The target was a bacterial Rieske domain-containing protein: MFPNVLFEPPQTFKIGYPDEFSPNSVDIRFKKEFNAWIVRDDESIFALSTVCTHLGCTPNWLATDSKFKCPCHGSGFRMTGVNFEGPAPRPLERFKIAIAEDGQILVDKTKSYKWEKGEWENKDSFLTV

The starting binder was a nanobody, numbered sequentially along its chain: DVQLVESGGGLVQPGGSLRLSCAASGDIFGILVMGWYRQAPGKQRELVATINIKGRTLYADSVKGRFTISRDNAKNTVYLQMNSLRPEDTAVYYCNALQAVDDDSDYIYWGQGTLVTVSS

The two are predicted to dock like this:
């Protein structure tokens, strides 16, 4: 008899190499399994939590409008994660992000970084590219 | 409970300036963010400016370079200096505050709003 297996999503995962991410883009491949968006701006890559900061619904990325839009109460967030419309009172949280020994990007959901606490300045909340 | 009291709204001509103030009182321990939002008729409430406990700021693109948010943590007061005002800035301006009570609970407080009208 095999023991029971706890079915929890992994708290860390690799997303590929930095050069696979186009500047000024939002990568939605990891939303369903890992509840994360991967965002690259001109200078950095960071991982955003998909949990809306109002009441915890899941926004959708609307590429035509360049925004995350929460269906529950209409909160809107820029691709940076910054809240700009609706009831959400703070930006989306970031997860820890780093380069693994094999050169791939590793995201660690056990650590989160809140803009409202000044934590987006932590070097673990983004990768410089 | 936290109470937010706004002041400084009014009527001003295009190109003019106003300074909004918002004082937080009551059980103010744990306030992390204070900010200003605005709502024009028929539009959704939008962020104007916000400032975190470390003094970092975020601005709406439409107000960058014209508006400045600042915070006096000793007085639990946030200010919005509004320069080069345009008719499009006409709205009710709301102060808000985010309070962290514990690791699992945040409280959001809103002021009553103060009307800013930019018109000749």
């Amino acid at each position: 008899m095999f023991p029971n297996v706890l079915f929890e999503p992994p708290q860390t995962f690799k997303i590929g190499y930095p050069d696979e991410f186009s500047p000024n883009s939002v990568d939605i491949r990891f939303k369903k399994e890992f509840n994360a968006w991967i965002v690259r701006d001109d200078e950095s890559i960071f991982a955003l939590s998909t949990v809306c900061t109002h009441l915890g619904c899941t926004p959708n990325w609307l590429a035509t409008d360049s925004k995350f839009k929460c269906p529950c109460h209409g909160s809107g967030f820029r691709m940076t994660g910054v809240n700009f419309e609706g009831p959400a009172p703070r930006p989306l949280e970031r997860f820890k992000i780093a380069i693994a020994e094999d050169g791939q990007i590793l995201v660690d959901k056990t650590k989160s970084y809140k803009w409202e606490k000044g934590e987006w300045e932590n070097k673990d909340s983004f990768l410089t590219v | 409970d936290v109470q937010l009291v706004e002041s400084g709204g009014g009527l001003v001509q295009p190109g003019g300036s106003l300074r909004l103030s918002c004082a937080a009182s009551g059980d103010i321990f744990g306030i992390l963010v204070m900010g200003w939002y605005r709502q024009a008729p028929g539009k959704q409430r939008e962020l104007v400016a916000t400032i975190n406990i470390k003094g970092r700021t975020l601005y709406a693109d439409s107000v960058k370079g014209r508006f400045t948010i600042s915070r006096d943590n000793a007085k639990n007061t946030v200010y919005l200096q509004m320069n080069s005002l345009r008719p499009e800035d006409t709205a009710v301006y709301y102060c808000n505050a985010l309070q962290a009570v514990d690791d699992d609970s945040d409280y959001i407080y809103w002021g009553q709003g103060t009307l800013v009208t930019v018109s000749s």

All structures and binding effects described here were predicted rather than measured.

The first design changed Lys54 to Leu in CDR2 and Asp106 to Arg in CDR3. Lys54 had rested against target Gly118, while Asp106 formed a salt bridge with target Arg90. With these mutations, the binder was predicted to bind more loosely and could not be placed reliably. Putting a positive charge near Arg90 may have contributed, and the starting design remained the current lead.

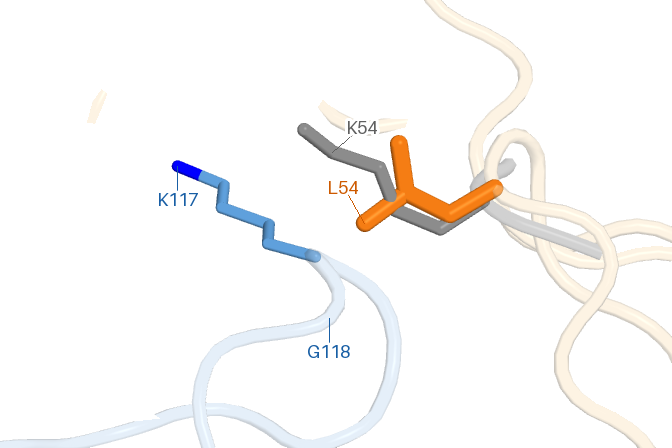
Lys54 to Leu near target Lys117 and Gly118, with the old side chain gray, the new one orange and target residues blue. Dashes in these pictures mark polar contacts in a single prediction; the text counts only contacts that most of the models share.

Next came Val33 to Trp in CDR1 and Lys54 to Pro, replacing residues that touched target Glu116 and Gly118, respectively. Predicted engagement of the target waned, and no convincing pose emerged. The large indole may have crowded the interface, or proline may have distorted CDR2.

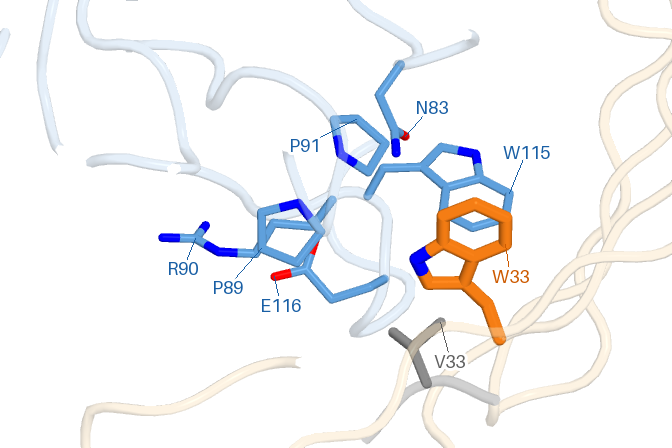
Val33 to Trp near target Trp115 and Glu116.

Another design combined Arg56 to Glu in CDR2 with Leu98 to Ile in CDR3. Arg56 had formed a salt bridge with target Glu121, and Leu98 touched target Pro89, Arg90 and Glu116. The pair was judged likely to benefit binding, and this design became the current lead. Glu56 now faced the like charge of Glu121, Ile98 touched only Arg90, and the binder's framework Tyr37 gained a hydrogen bond to the backbone of Pro89. A shift in seating may have outweighed the lost salt bridge, but neither mutation could be credited alone.

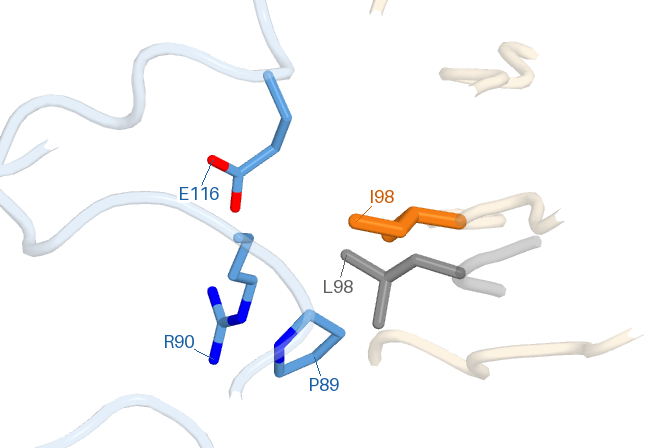
Leu98 to Ile near target Pro89, Arg90 and Glu116.

Ile98 to Glu was then paired with Asp106 to Gly. In the current lead, Ile98 lay against target Arg90, and Asp106 formed a salt bridge with target Lys114. The mutations seemed to hurt predicted binding badly, leaving no dependable pose. Glycine could not preserve the salt bridge, and a carboxylate at 98 may have been repelled by target Glu116.

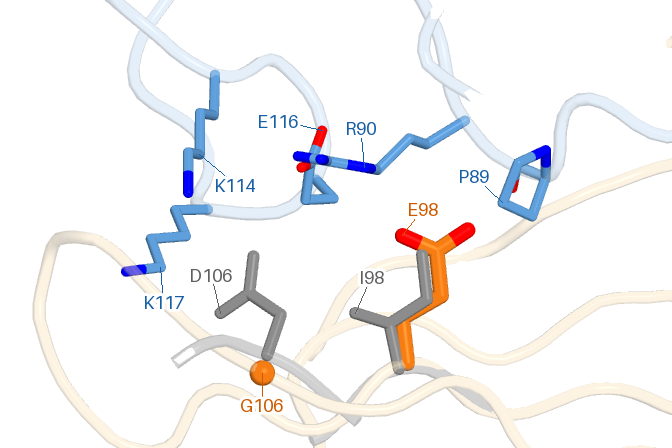
Ile98 to Glu and Asp106 to Gly near target Arg90, Lys114 and Glu116.

The following design changed Leu32 to Asn in CDR1 and Asp103 to Glu in CDR3, neither original residue having a persistent target contact in the current lead. The result was a far looser predicted binder with an uncertain position. The contacts did not explain this loss.

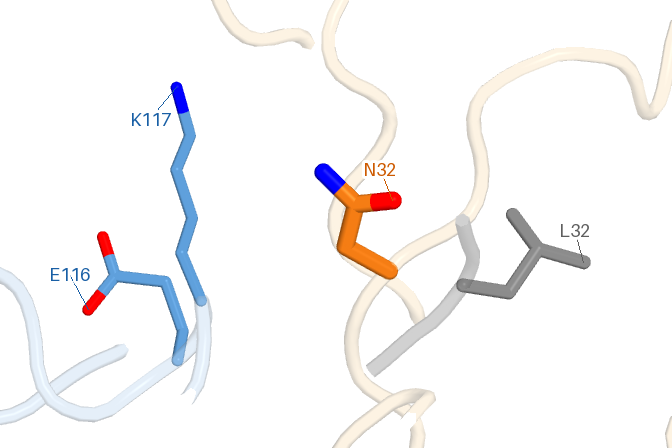
Leu32 to Asn near target Glu116 and Lys117.

Ile98 to Glu was tried again with Asp106 to Ala, replacing the same partners of target Arg90 and Lys114. By the model's reckoning, this was a much weaker binder than the current lead, without a settled pose. Since alanine is less flexible than glycine, extra loop mobility was unlikely to explain both losses. The added charge at 98 and the missing charge at 106 both remained suspects.

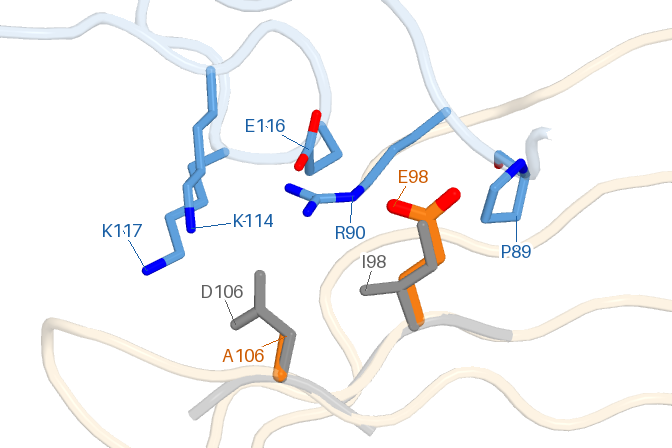
Ile98 to Glu and Asp106 to Ala near target Arg90, Lys114 and Glu116.

Ile53 to Tyr in CDR2 was combined with Asp106 to Trp. Ile53 had leaned on target Lys117, while Asp106 paired with target Lys114. With both aromatics in place, the binder was expected to bind far more loosely, and its placement was unresolved. Loss of the acid at 106 was again a plausible cause, although added bulk at either site could have mattered.

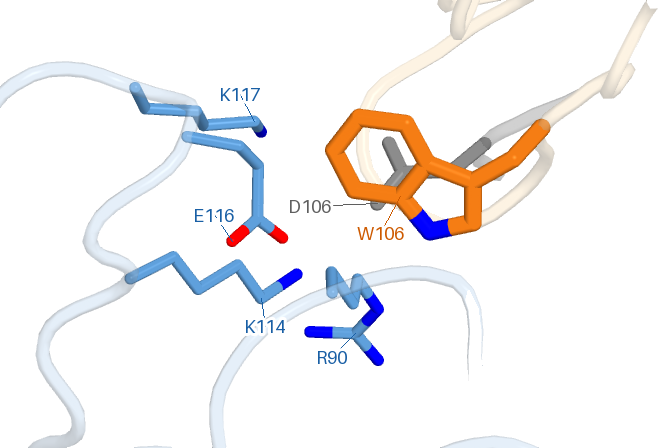
Asp106 to Trp near target Arg90, Lys114, Glu116 and Lys117.

The next mutations were Val33 to Tyr and Asn52 to Trp. Val33 had touched target Glu116, and Asn52, in CDR2, lay against target Trp115 and Glu116 while hydrogen bonding to the Trp115 backbone. Computed engagement fell sharply, and no credible complex formed. The rings probably overfilled a close-fitting region, and tryptophan was unlikely to reproduce the asparagine's hydrogen bond.

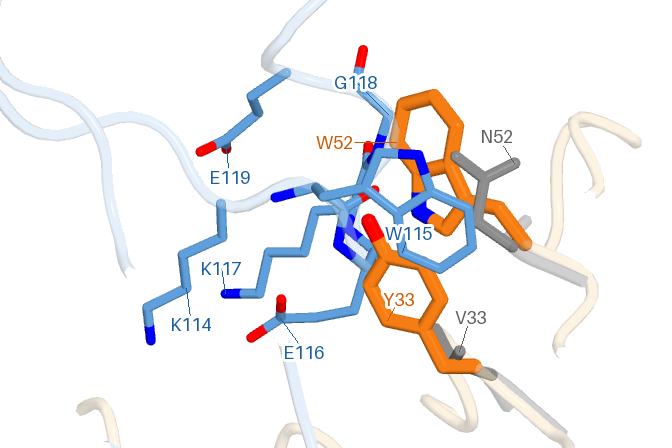
Asn52 to Trp and Val33 to Tyr near target Trp115 and Glu116.

Asp106 to Glu was examined alone. The aspartate had paired with target Lys114 while sitting near the like charge of target Glu116. The mutation was predicted to be beneficial, and the design became the current lead. Glu106 formed salt bridges with both Arg90 and Lys114 of the target and touched Glu116, as did the binder's Leu32. The extra methylene apparently let the carboxylate reach both basic partners, compensating for the neighbouring acid.

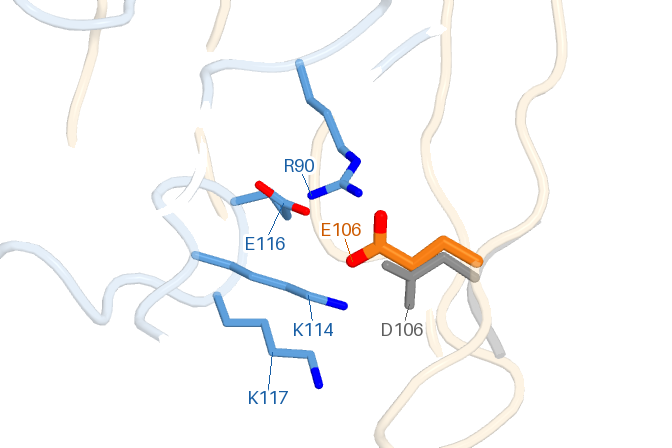
Asp106 to Glu near target Arg90, Lys114 and Glu116.

Val33 to Ala shortened a side chain that by now touched target Trp115 and Glu116. It seemed to help predicted binding greatly, and this design took over as the current lead. Ala33 kept only the Glu116 contact, and the binder's Ile98 now reached that residue too. A smaller side chain probably let the surfaces settle closer, consistent with the losses in designs carrying Trp or Tyr here.

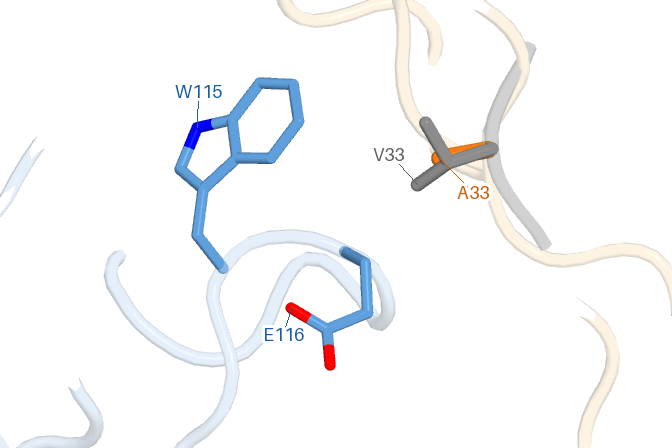
Val33 to Ala near target Trp115 and Glu116.

Leu32 to Lys was then joined with Ile98 to Trp. Both original residues had touched target Glu116, and Leu32 also met target Lys117. The resulting binder was modelled as looser than the current lead. Lys32 retained only Glu116, whereas Trp98 spread across target Arg90, Lys114, Glu116 and Lys117. The binder's Arg45, Asn96 and Trp110 gained contacts around target Pro87 and Pro89, but its Asp103 lost a backbone hydrogen bond to Lys117 and its Glu106 drew away from Glu116. The indole may have displaced CDR3, or Lys32 may have been repelled by Lys117.

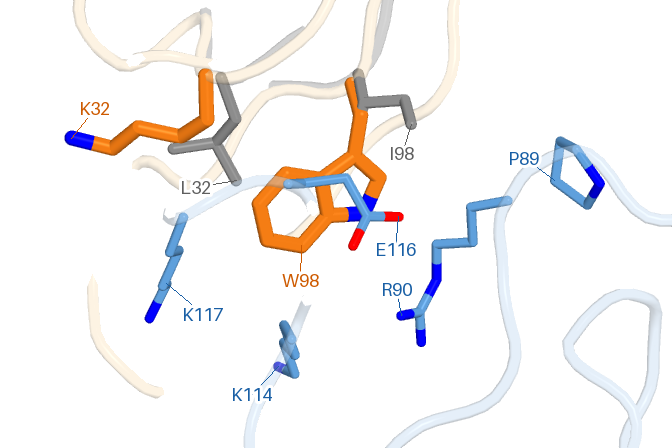
Ile98 to Trp and Leu32 to Lys near target Arg90, Lys114, Glu116 and Lys117.

Ile28 to Thr altered a CDR1 residue with no lasting target contact. The model rated the variant about as good as the current lead, which was retained. Thr28 also stayed clear of the target, probably explaining the tolerance, although a salt bridge between binder Lys54 and target Glu121 disappeared.

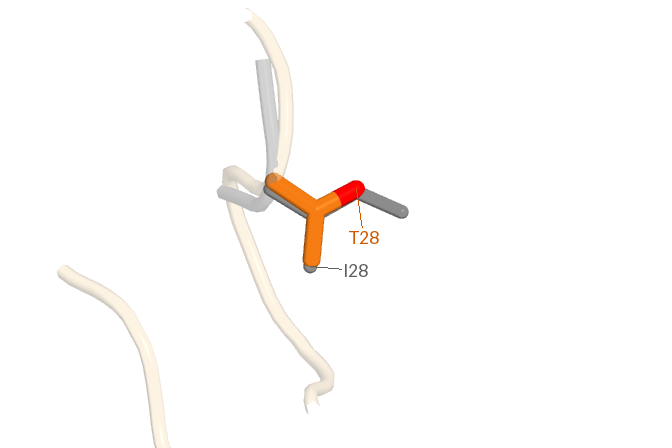
Ile28 to Thr, with no target residue close enough to be drawn.

Leu58 to Asp replaced a CDR2 side chain nestled against target Val82 and Trp115. With this mutation, the binder was predicted to bind far more loosely and had no well-defined pose. A short, charged group presumably could not cover this hydrophobic patch and would be costly to strip of water.

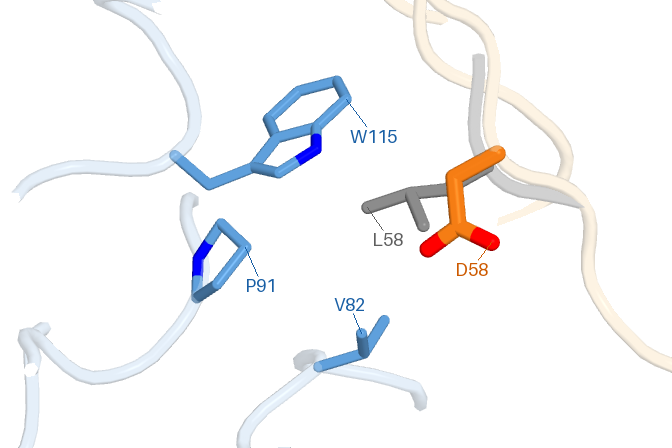
Leu58 to Asp near target Val82, Pro91 and Trp115.

Ile53 to Phe enlarged the residue resting on target Lys117. Predicted engagement persisted essentially unchanged, so the current lead stayed. Phe53 kept that contact and added a backbone-to-backbone hydrogen bond with target Glu116. Its tolerance suggested that an aromatic ring at 53 was not by itself the problem in the earlier Tyr53 and Trp106 design.

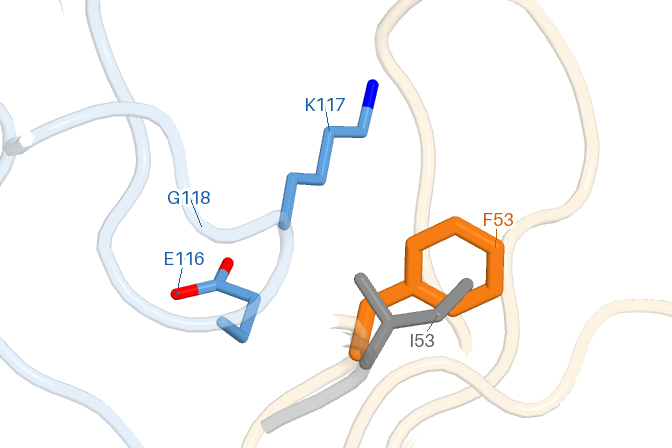
Ile53 to Phe near target Glu116, Lys117 and Gly118.

Asp103 to Asn removed the charge from a residue whose backbone hydrogen bonded to target Lys117. The mutation was predicted to be roughly neutral and was not carried forward. Asn103 preserved the bond, as expected for an interaction made by the main chain.

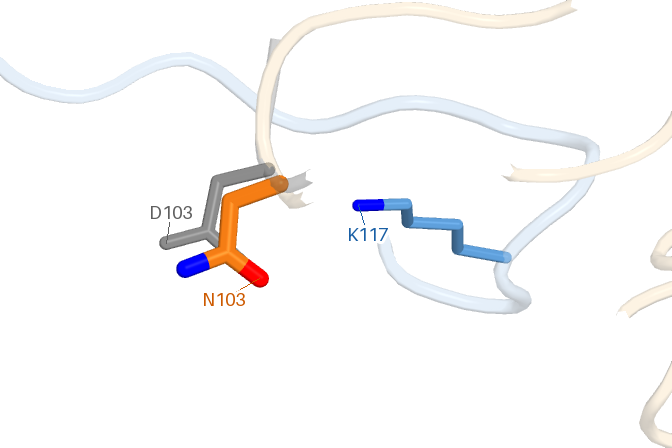
Asp103 to Asn near target Lys117.

The best design overall carried Val33 to Ala, Arg56 to Glu, Leu98 to Ile and Asp106 to Glu. It had a confidently modelled interface and was predicted to bind far better than the starting nanobody.

Its sequence was: DVQLVESGGGLVQPGGSLRLSCAASGDIFGILAMGWYRQAPGKQRELVATINIKGETLYADSVKGRFTISRDNAKNTVYLQMNSLRPEDTAVYYCNAIQAVDDDSEYIYWGQGTLVTVSS

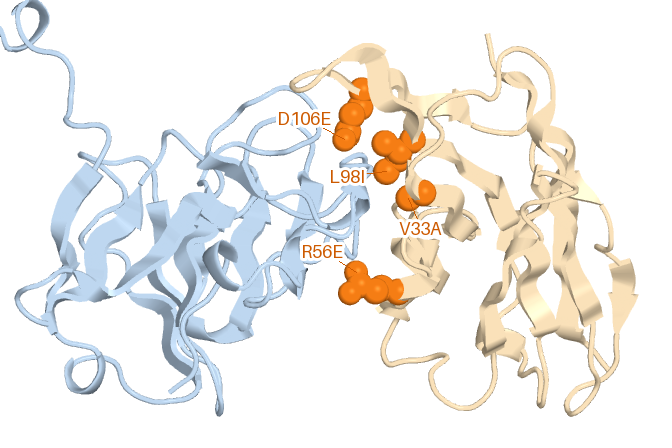
The final complex, with the target pale blue, the binder pale orange and side chains differing from the start as orange spheres.

Against this target, the predictions favored a small side chain at binder position 33 beside target Glu116, a long acidic one at 106 spanning target Arg90 and Lys114, and a hydrophobic one at 58 covering target Val82 and Trp115. They were also consistent with keeping hydrogen-bonding Asn52, nonpolar Leu32 and a medium aliphatic residue at 98, although these positions changed only in pairs, and Glu56 was supported only together with Ile98. The binder's framework residues Tyr37, Gln44, Arg45 and Leu47, never varied, supplied hydrogen bonds to target Gly74 and the loop from Asn83 to Pro89. Positions 28, 53 and 103 tolerated the single mutations tried. The predictions argued against charge at 58 and, less directly, against large aromatics at 33, 52 or 98, an acid at 98, and removal of the acid at 106.